Designing a minibinder against CinA

A patch that mixes leucines and valines with charged side chains and exposed backbone poses an awkward chemical problem. A binder can gain by covering the greasy parts, but each polar group it buries gives up water and needs a new partner. Such a patch lies on the damage-inducible protein CinA from Aliidiomarina, approached here with an 80-residue helical minibinder. All structures are computed, and every verdict on binding is a prediction drawn from a modelled interface, not a measurement.

Target sequence: MTAQKIPAITDSVAKLAEQLQAKDWLLATAESCTGGGVACACTDRPGSSAWFQGSVVSYSNQVKTDVLGVADVVLEQHGAVSVECAQAMARGAQLLLQTAVAVSTTGVAGPDGGTRAKPVGMVCFGFAIGKKLYSDIQYFNGDRQQIRAQACAHALAKLSFYLSEK

Starting binder: DEKKEAIEILEELKAAVEEALEEDDDREYQIFLSNIKRILKRIRRRPGGSLSKFDARLVEFLVRYFENDDDDEFAELFRR

Folding the sequences together gives this model.
């Protein structure tokens, strides 16, 4: 049995806009495999400047280390596609962009680059909410564009879930 | 001048975090330390002695991040 229900990305964005504005909070994103797609979905909503601060597209490891503060040892020991890297990316974006909330994506969108341990479709997520730090791993099916789209939708839906959690 | 003050503050913060890590090898402190080092490196590489408004706020923010234990109060620092 697989967890495959991902809310429509526009529904998640609408809910996030409400949740973040109710708290007067801003969102930052740190994206690797999604290439800016999470930020694009956020900014597609008119008025998003009220709750969306900005994004870092950390596609290379050098950007992850130099801009987001991902430690070299994390990349050496766990690789870029890891919950450890995803958490460091989210915290790095949160601190750099000075937001209460940040979400990160790093994964293997394919068609190449997968291994048995980290197959094509594997995406790791980091969530920084205040001082709390969460992570998640998902394995999406489909081609490169479908994997990236699912990752964007999941990141925003899961963030909304964490913001609702009691 | 502003740059020099910021570097001194960040070096003191770095030392405080390193001391905290000697007592408790906390993953959150490791990530925070990595971020302090990144920001120090960036500020040191800037020409001149002044500091951007954004970086001045960032330095103040990092100090407050370390000093605050309450997650809800921490998030309030980011409002606006």
């Amino acid at each position: 049995m697989t967890a495959q229900k991902i809310p429509a990305i526009t529904d998640s964005v609408a809910k996030l806009a409400e949740q973040l504005q109710a708290k007067d909070w801003l969102l930052a994103t740190a994206e690797s495999c999604t290439g800016g797609g999470v930020a694009c979905a956020c900014t597609d909503r008119p008025g998003s400047s009220a709750w969306f601060q900005g994004s870092v597209v950390s596609y290379s490891n050098q950007v992850k280390t130099d801009v987001l503060g991902v430690a070299d040892v994390v990349l050496e020991q766990h690789g870029a596609v890891s919950v450890e890297c995803a958490q460091a990316m989210a915290r790095g974006a949160q601190l750099l962009l000075q937001t209460a909330v940040a979400v990160s994506t790093t994964g293997v969108a394919g068609p190449d680059g997968g291994t048995r341990a980290k197959p094509v479709g594997m995406v790791c997520f980091g969530f920084a909410i205040g001082k709390k730090l969460y992570s998640d791993i998902q394995y999406f099916n489909g081609d490169r564009q479908q994997i990236r789209a699912q990752a964007c939708a999941h990141a925003l839906a899961k963030l909304s879930f964490y913001l609702s959690e009691k | 001048d502003e740059k020099k003050e910021a570097i001194e503050i960040l070096e003191e913060l770095k030392a405080a975090v390193e001391e905290a890590l000697e007592e408790d090898d906390d993953r959150e402190y490791q990530i925070f330390l990595s971020n302090i080092k990144r920001i120090l490196k960036r500020i040191r590489r800037r020409p001149g002695g002044s500091l951007s408004k954004f970086d001045a706020r960032l330095v103040e923010f990092l100090v407050r991040y370390f000093e605050n234990d309450d997650d809800d109060e921490f998030a309030e620092l980011f409002r606006r």

At the start, the binder's second and third helices flank the target's Arg91 and Leu95, while its fourth reaches Trp25, Ala100 and Lys131. Each round makes substitutions in the reference, the best design so far, and is compared with it.

Round 1. Changing glutamate 28 to leucine and leucine 62 to phenylalanine ranks lower. In the reference, Glu28 on the second helix forms a salt bridge with the target's Arg91, and Leu62 on the third rests on its Leu95. The variant has no reliable pose, so neither lost charge nor added bulk can be singled out.

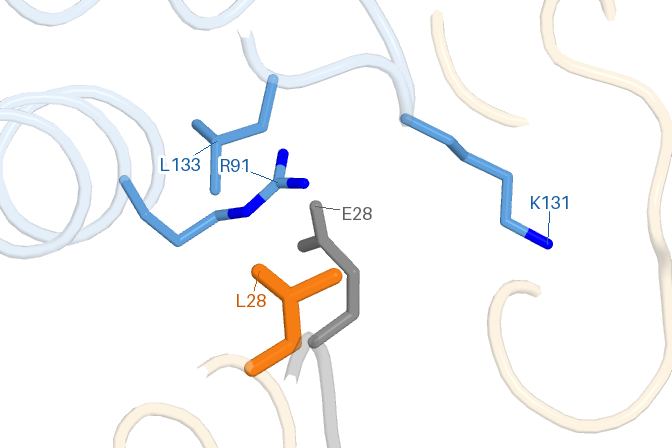
Glutamate 28 to leucine near Arg91, Lys131 and Leu133, with the old side chain gray, the new one orange and target residues blue. The close-ups each come from a single predicted structure, whose polar contacts are dashed; the description keeps to bonds found in a majority of the models.

Round 2. Phenylalanine 32 to leucine, with tyrosine 65 to methionine, ranks higher and becomes the reference. Leu32 gives up the ring's contact with the target's Leu95, which the binder's Leu58 now meets. On the third helix, Met65 lacks tyrosine's hydrogen bond to the target's Arg91 but still lies against Arg91 and Lys131, whose long carbon stems may suit a flexible chain. The gain comes despite loss of the Glu28 salt bridge.

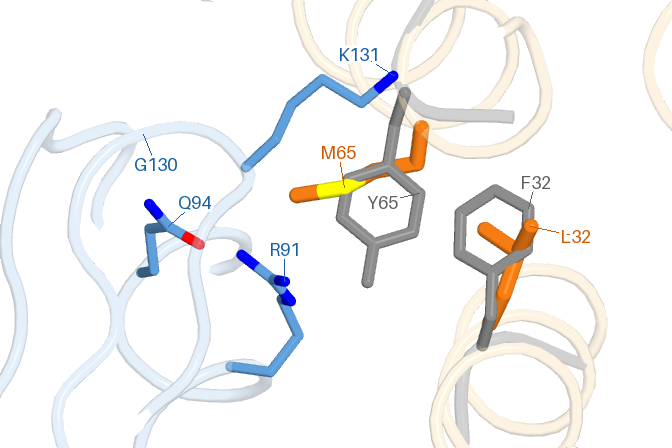
Tyrosine 65 to methionine and phenylalanine 32 to leucine, with the old binder laid onto the new pose, near the target's Arg91, Gln94 and Lys131.

Round 3. Glutamate 28 to tryptophan and arginine 57 to tyrosine rank much lower. Glu28 had rested against the target's Leu133, while Arg57 only grazed its Gln98. No trustworthy pose emerges to show what either ring does.

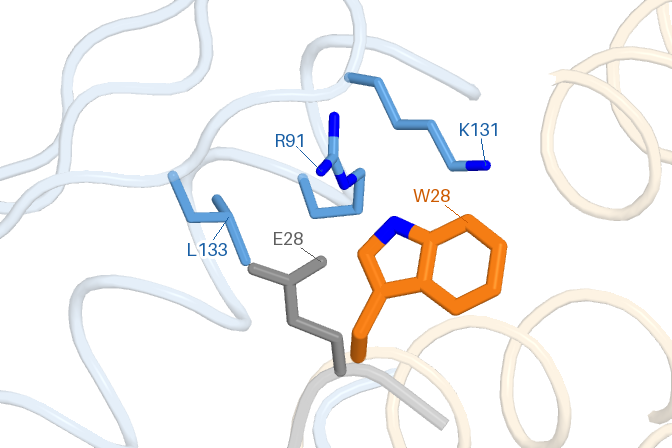
Glutamate 28 to tryptophan beside the target's Arg91, Lys131 and Leu133.

Round 4. Aspartate 25 to glycine and phenylalanine 54 to tryptophan are expected to help, and both are kept. Loop position 25 makes no lasting target contact either way. On the third helix, Trp54 retains the packing and backbone hydrogen bond with the target's Gln98 and also reaches Leu97. The broader ring is a plausible source of the gain, though glycine could alter the loop.

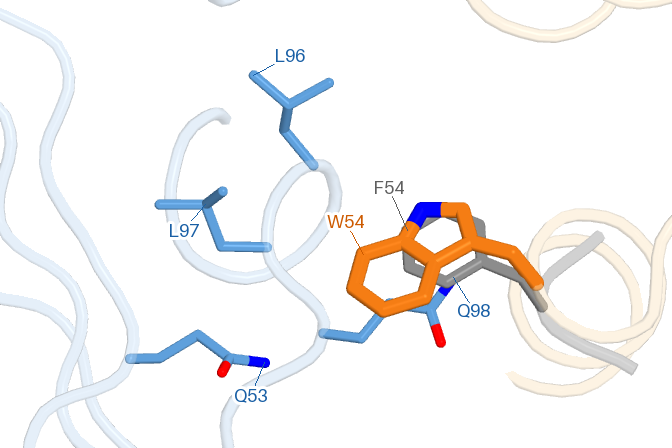
Phenylalanine 54 to tryptophan beside the target's Leu96, Leu97 and Gln98.

Round 5. Leucine 58 to glycine and glutamate 67 to aspartate leave the ranking about level, so the reference stays. Gly58 loses leucine's packing against the target's Leu95 and Gln98, apparently at little cost. Asp67 keeps a hydrogen bond to the target's Lys131 through its backbone, which needs no particular side chain.

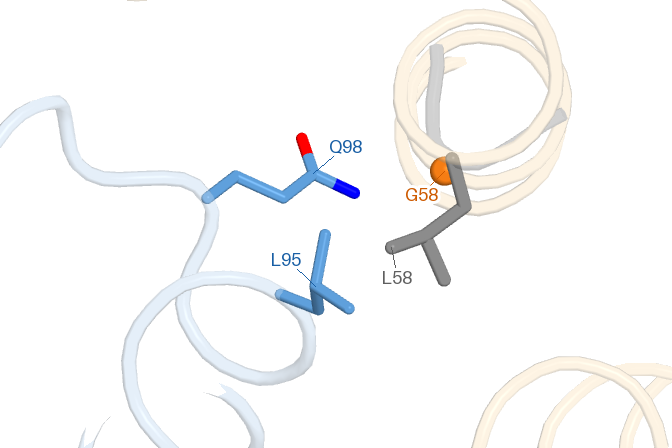
Leucine 58 to glycine near the target's Leu95 and Gln98.

Round 6. With glutamine 30 to methionine and asparagine 35 to leucine, the design ranks lower. Both sit on the second helix, where position 30 only skims the target's Val73. Leu35 adds the target's Arg91 to the existing Leu95 contact, but the binder's Arg38 leaves the target's Leu68 and Glu67 loses its backbone bond. The new packing may come at the expense of fit elsewhere.

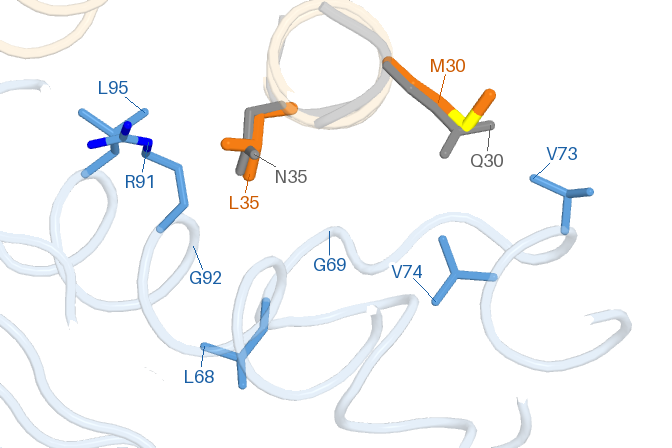
Asparagine 35 to leucine and glutamine 30 to methionine near the target's Val73, Val74, Arg91 and Leu95.

Round 7. Asparagine 35 to isoleucine, paired with methionine 65 to tyrosine, is expected to hurt. Ile35 spreads across the target's Arg91, Gly92 and Leu95, while Tyr65 holds Lys131 but lets go of Arg91. The binder's Arg27 also loses its polar links to the target's Glu84 and Gln87. Either substitution could be responsible.

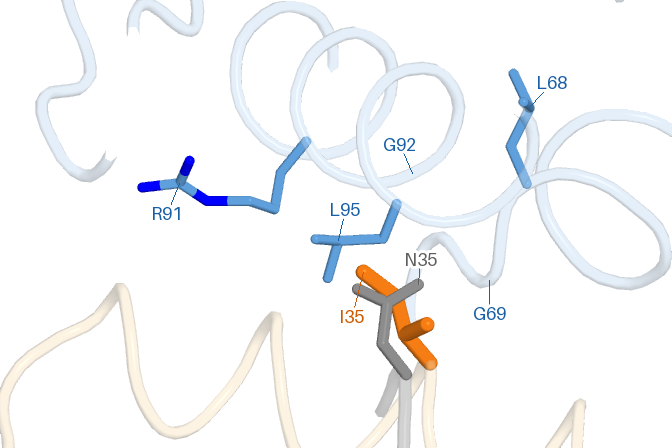
Asparagine 35 to isoleucine beside the target's Arg91, Gly92 and Leu95.

Round 8. Arginine 27 to leucine and phenylalanine 61 to asparagine rank higher, giving a new reference. On the second helix, Leu27 still touches the target's Glu84 but forfeits the salt bridge and the hydrogen bond to Gln87. On the third, Asn61 abandons the ring's packing on the target's Gln94 and Leu95. These losses do not explain the improvement.

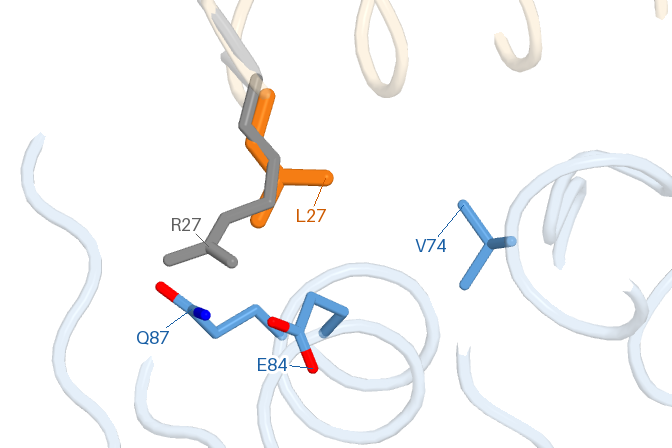
Arginine 27 to leucine near the target's Val74, Glu84 and Gln87.

Round 9. The design with arginine 38 to tryptophan and aspartate 69 to glutamine ranks lower. Arg38, on the second helix, had hydrogen bonded to the backbone of the target's Val67 and Gly92. Trp38 bonds to the backbone of Asp66 instead and lies against Val67, Gly69 and Leu96. The binder's Gln69 gains a backbone bond to the target's Lys131 as Met65 loses its packing there. The large ring may be shifting the fit unfavorably.

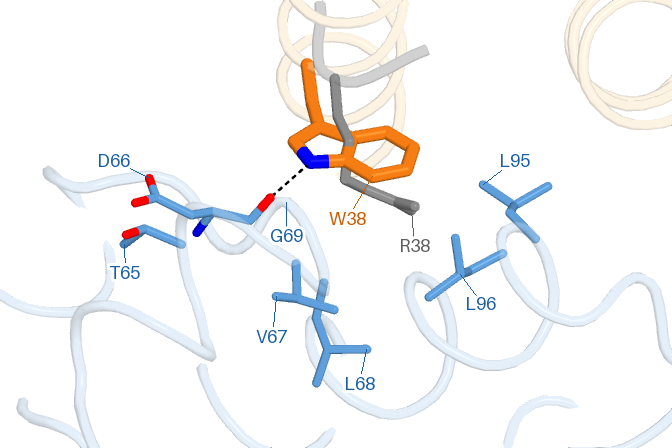
Arginine 38 to tryptophan among the target's Asp66, Val67, Gly69 and Leu96.

Round 10. Glutamate 67 to aspartate and arginine 80 to leucine make little difference to the ranking and are not kept. The backbone bond to the target's Lys131 passes from binder position 67 to Asn68. At the binder's tail, leucine meets the target's Leu26 as arginine did.

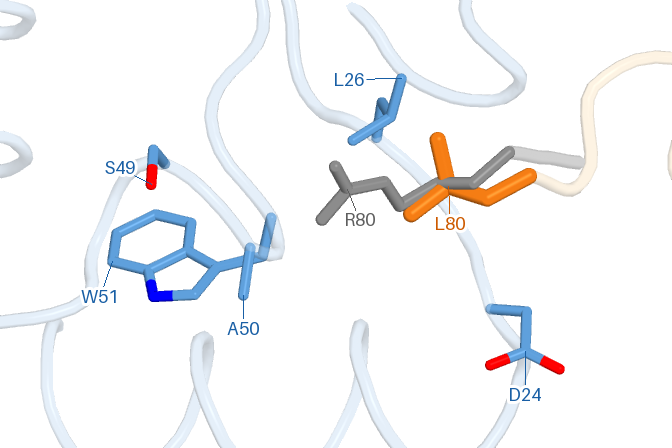
Arginine 80 to leucine near the target's Asp24, Leu26 and Ala50.

Round 11. Changing phenylalanine 74 to leucine and phenylalanine 78 to leucine ranks about the same, and the reference stands. These fourth-helix leucines still cover the target's Gly130, Lys131, Thr99 and Ala100, losing only Gln98. Aromatic rings seem unnecessary here.

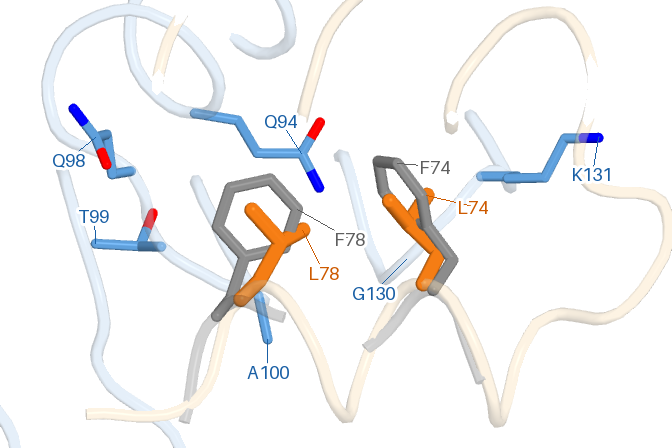
Phenylalanine 74 to leucine and phenylalanine 78 to leucine by the target's Thr99, Ala100, Gly130 and Lys131.

Round 12. Arginine 38 to leucine and alanine 75 to leucine are expected to help, and both carry forward. Leu38 trades arginine's hydrogen bonds for simple packing on the target's Asp66 and Val67. On the fourth helix, Leu75 extends beyond the target's Trp25 to Ala100 and Gly130, probably filling space that alanine left open. The Glu28 salt bridge also returns, so the credit cannot be apportioned.

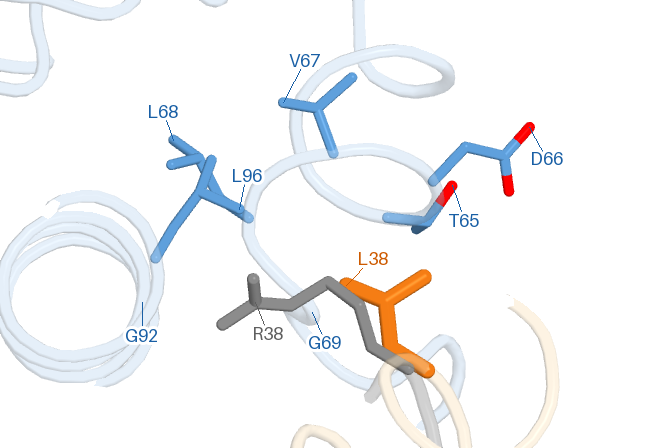
Arginine 38 to leucine beside the target's Asp66, Val67 and Leu68.

Round 13. Asparagine 68 to isoleucine plus phenylalanine 78 to isoleucine ranks higher and takes over as the reference. Ile68, in a loop, preserves the backbone bond to the target's Lys131. Ile78 withdraws from the target's Gln98 and Thr99 but keeps Ala100, and the binder's Asp71 regains the target's Lys132. The contacts offer no clear reason for the gain.

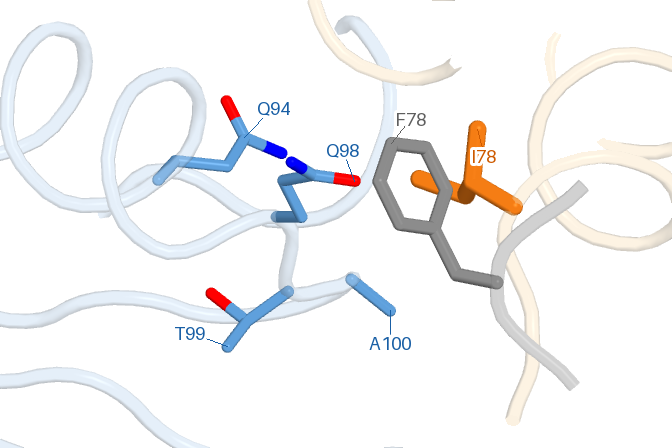
Phenylalanine 78 to isoleucine near the target's Gln98, Thr99 and Ala100.

Round 14. Isoleucine 31 to histidine and aspartate 71 to tyrosine rank much lower. On the second helix, Ile31 had nestled among the target's Gln87, Ala88 and Arg91, and the more polar histidine retains only Ala88. On the fourth, Asp71 had formed a hydrogen bond to the target's Lys131 backbone and a salt bridge with Lys166, whereas uncharged tyrosine finds no stable partner. Either loss could be costly.

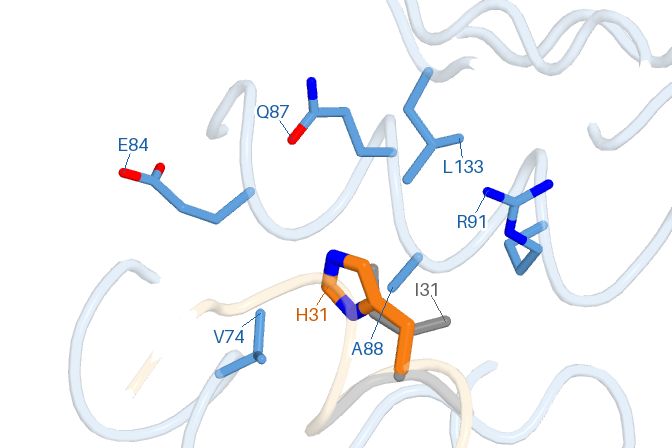
Isoleucine 31 to histidine among the target's Gln87, Ala88 and Arg91.

Round 15. Asparagine 35 to serine together with arginine 57 to tyrosine is expected to hurt. The shorter Ser35 hardly reaches the target's Leu95, and Tyr57 loosens arginine's contact with its Gln98. The binder's Arg80 also loses hydrogen bonds to the target's Asp24 and Ala50, suggesting a wider shift.

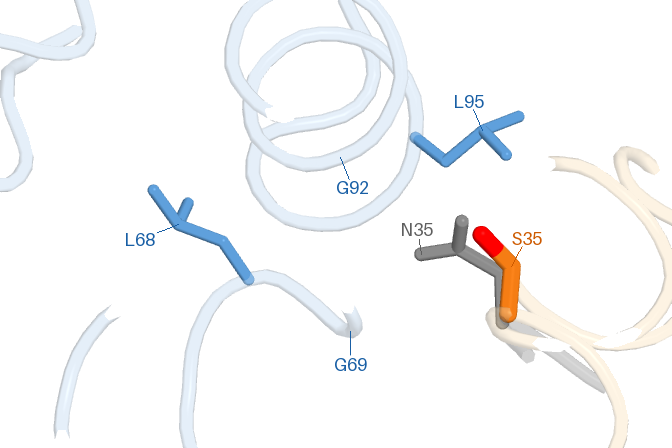
Asparagine 35 to serine near the target's Gly69 and Leu95.

Round 16. Glutamate 28 to glutamine and aspartate 69 to asparagine hold the ranking roughly steady and are not adopted. Gln28 replaces the salt bridge to the target's Arg91 with a hydrogen bond and still touches Leu133, so the charge itself appears dispensable. Binder position 69 remains marginal to the interface.

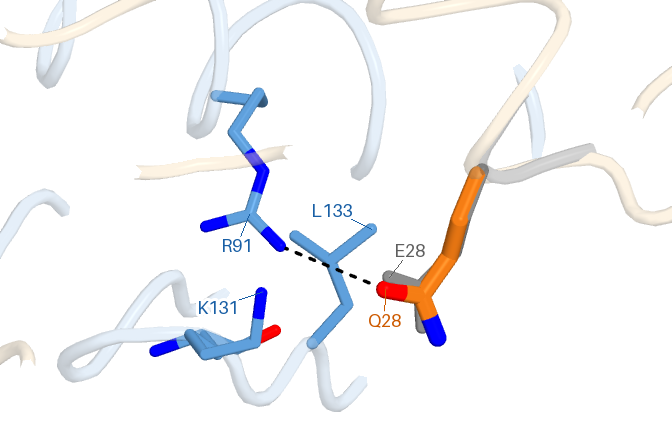
Glutamate 28 to glutamine beside the target's Arg91 and Leu133.

Round 17. Asparagine 35 to proline and aspartate 69 to glutamine rank about level, leaving the reference in place. Pro35 meets the target's Gly69 and Leu95, while the binder's Gln69 only brushes the target's Lys131. Proline usually strains a helix, but its compact ring may fit here, and new packing by the binder's Ile39 and Met65 may offset the lost Glu28 salt bridge.

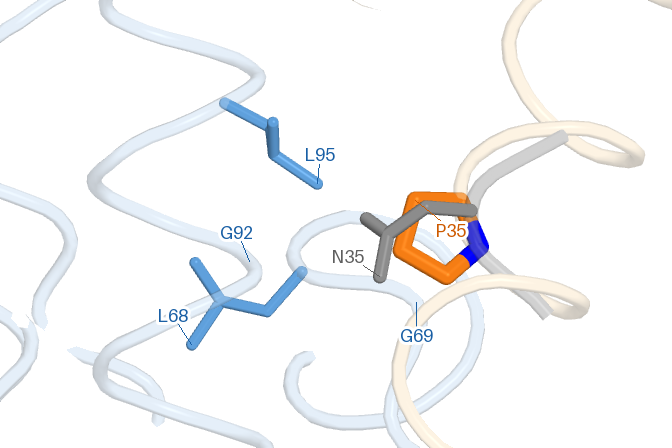
Asparagine 35 to proline beside the target's Gly69 and Leu95.

The best design is the one from round 13, which also carries the substitutions from rounds 2, 4, 8 and 12. It ranks far higher than the start, and its interface is predicted with confidence.

Final binder: DEKKEAIEILEELKAAVEEALEEDGDLEYQILLSNIKLILKRIRRRPGGSLSKWDARLVENLVRMFEIDDDDEFLELIRR

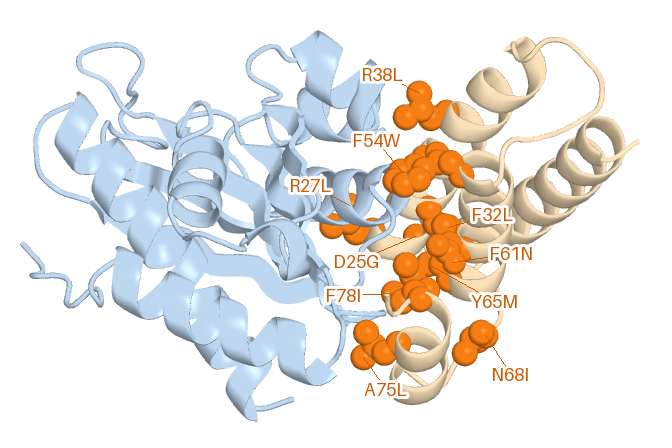
The final complex, with the target pale blue, the binder pale orange and side chains that differ from the start as orange spheres.

What does CinA want from a binder? The predictions favor mostly nonpolar side chains of moderate size: Ile31 against the target's Ala88 and Arg91, Leu38 on its Val67, Leu62 on its Leu95, and Met65 along its Arg91 and Lys131. The binder's fourth helix adds Leu75 on Trp25, Ile78 on Ala100, and phenylalanine or leucine at 74 by Gly130. A broad ring appears to suit position 54, beside the target's Leu97 and Gln98.

The favored polar contacts are glutamate or glutamine at binder position 28 facing the target's Arg91, aspartate at 71 facing its Lys166, and backbone hydrogen bonding to its Lys131. Binder position 35 seems to prefer a compact residue that still reaches Leu95, such as asparagine or proline.

The predictions discourage leucine or tryptophan at binder position 28, histidine at 31, leucine, isoleucine or serine at 35, tryptophan at 38, and tyrosine at 57, 65 or 71. Because substitutions come in pairs, each of these preferences remains an inference.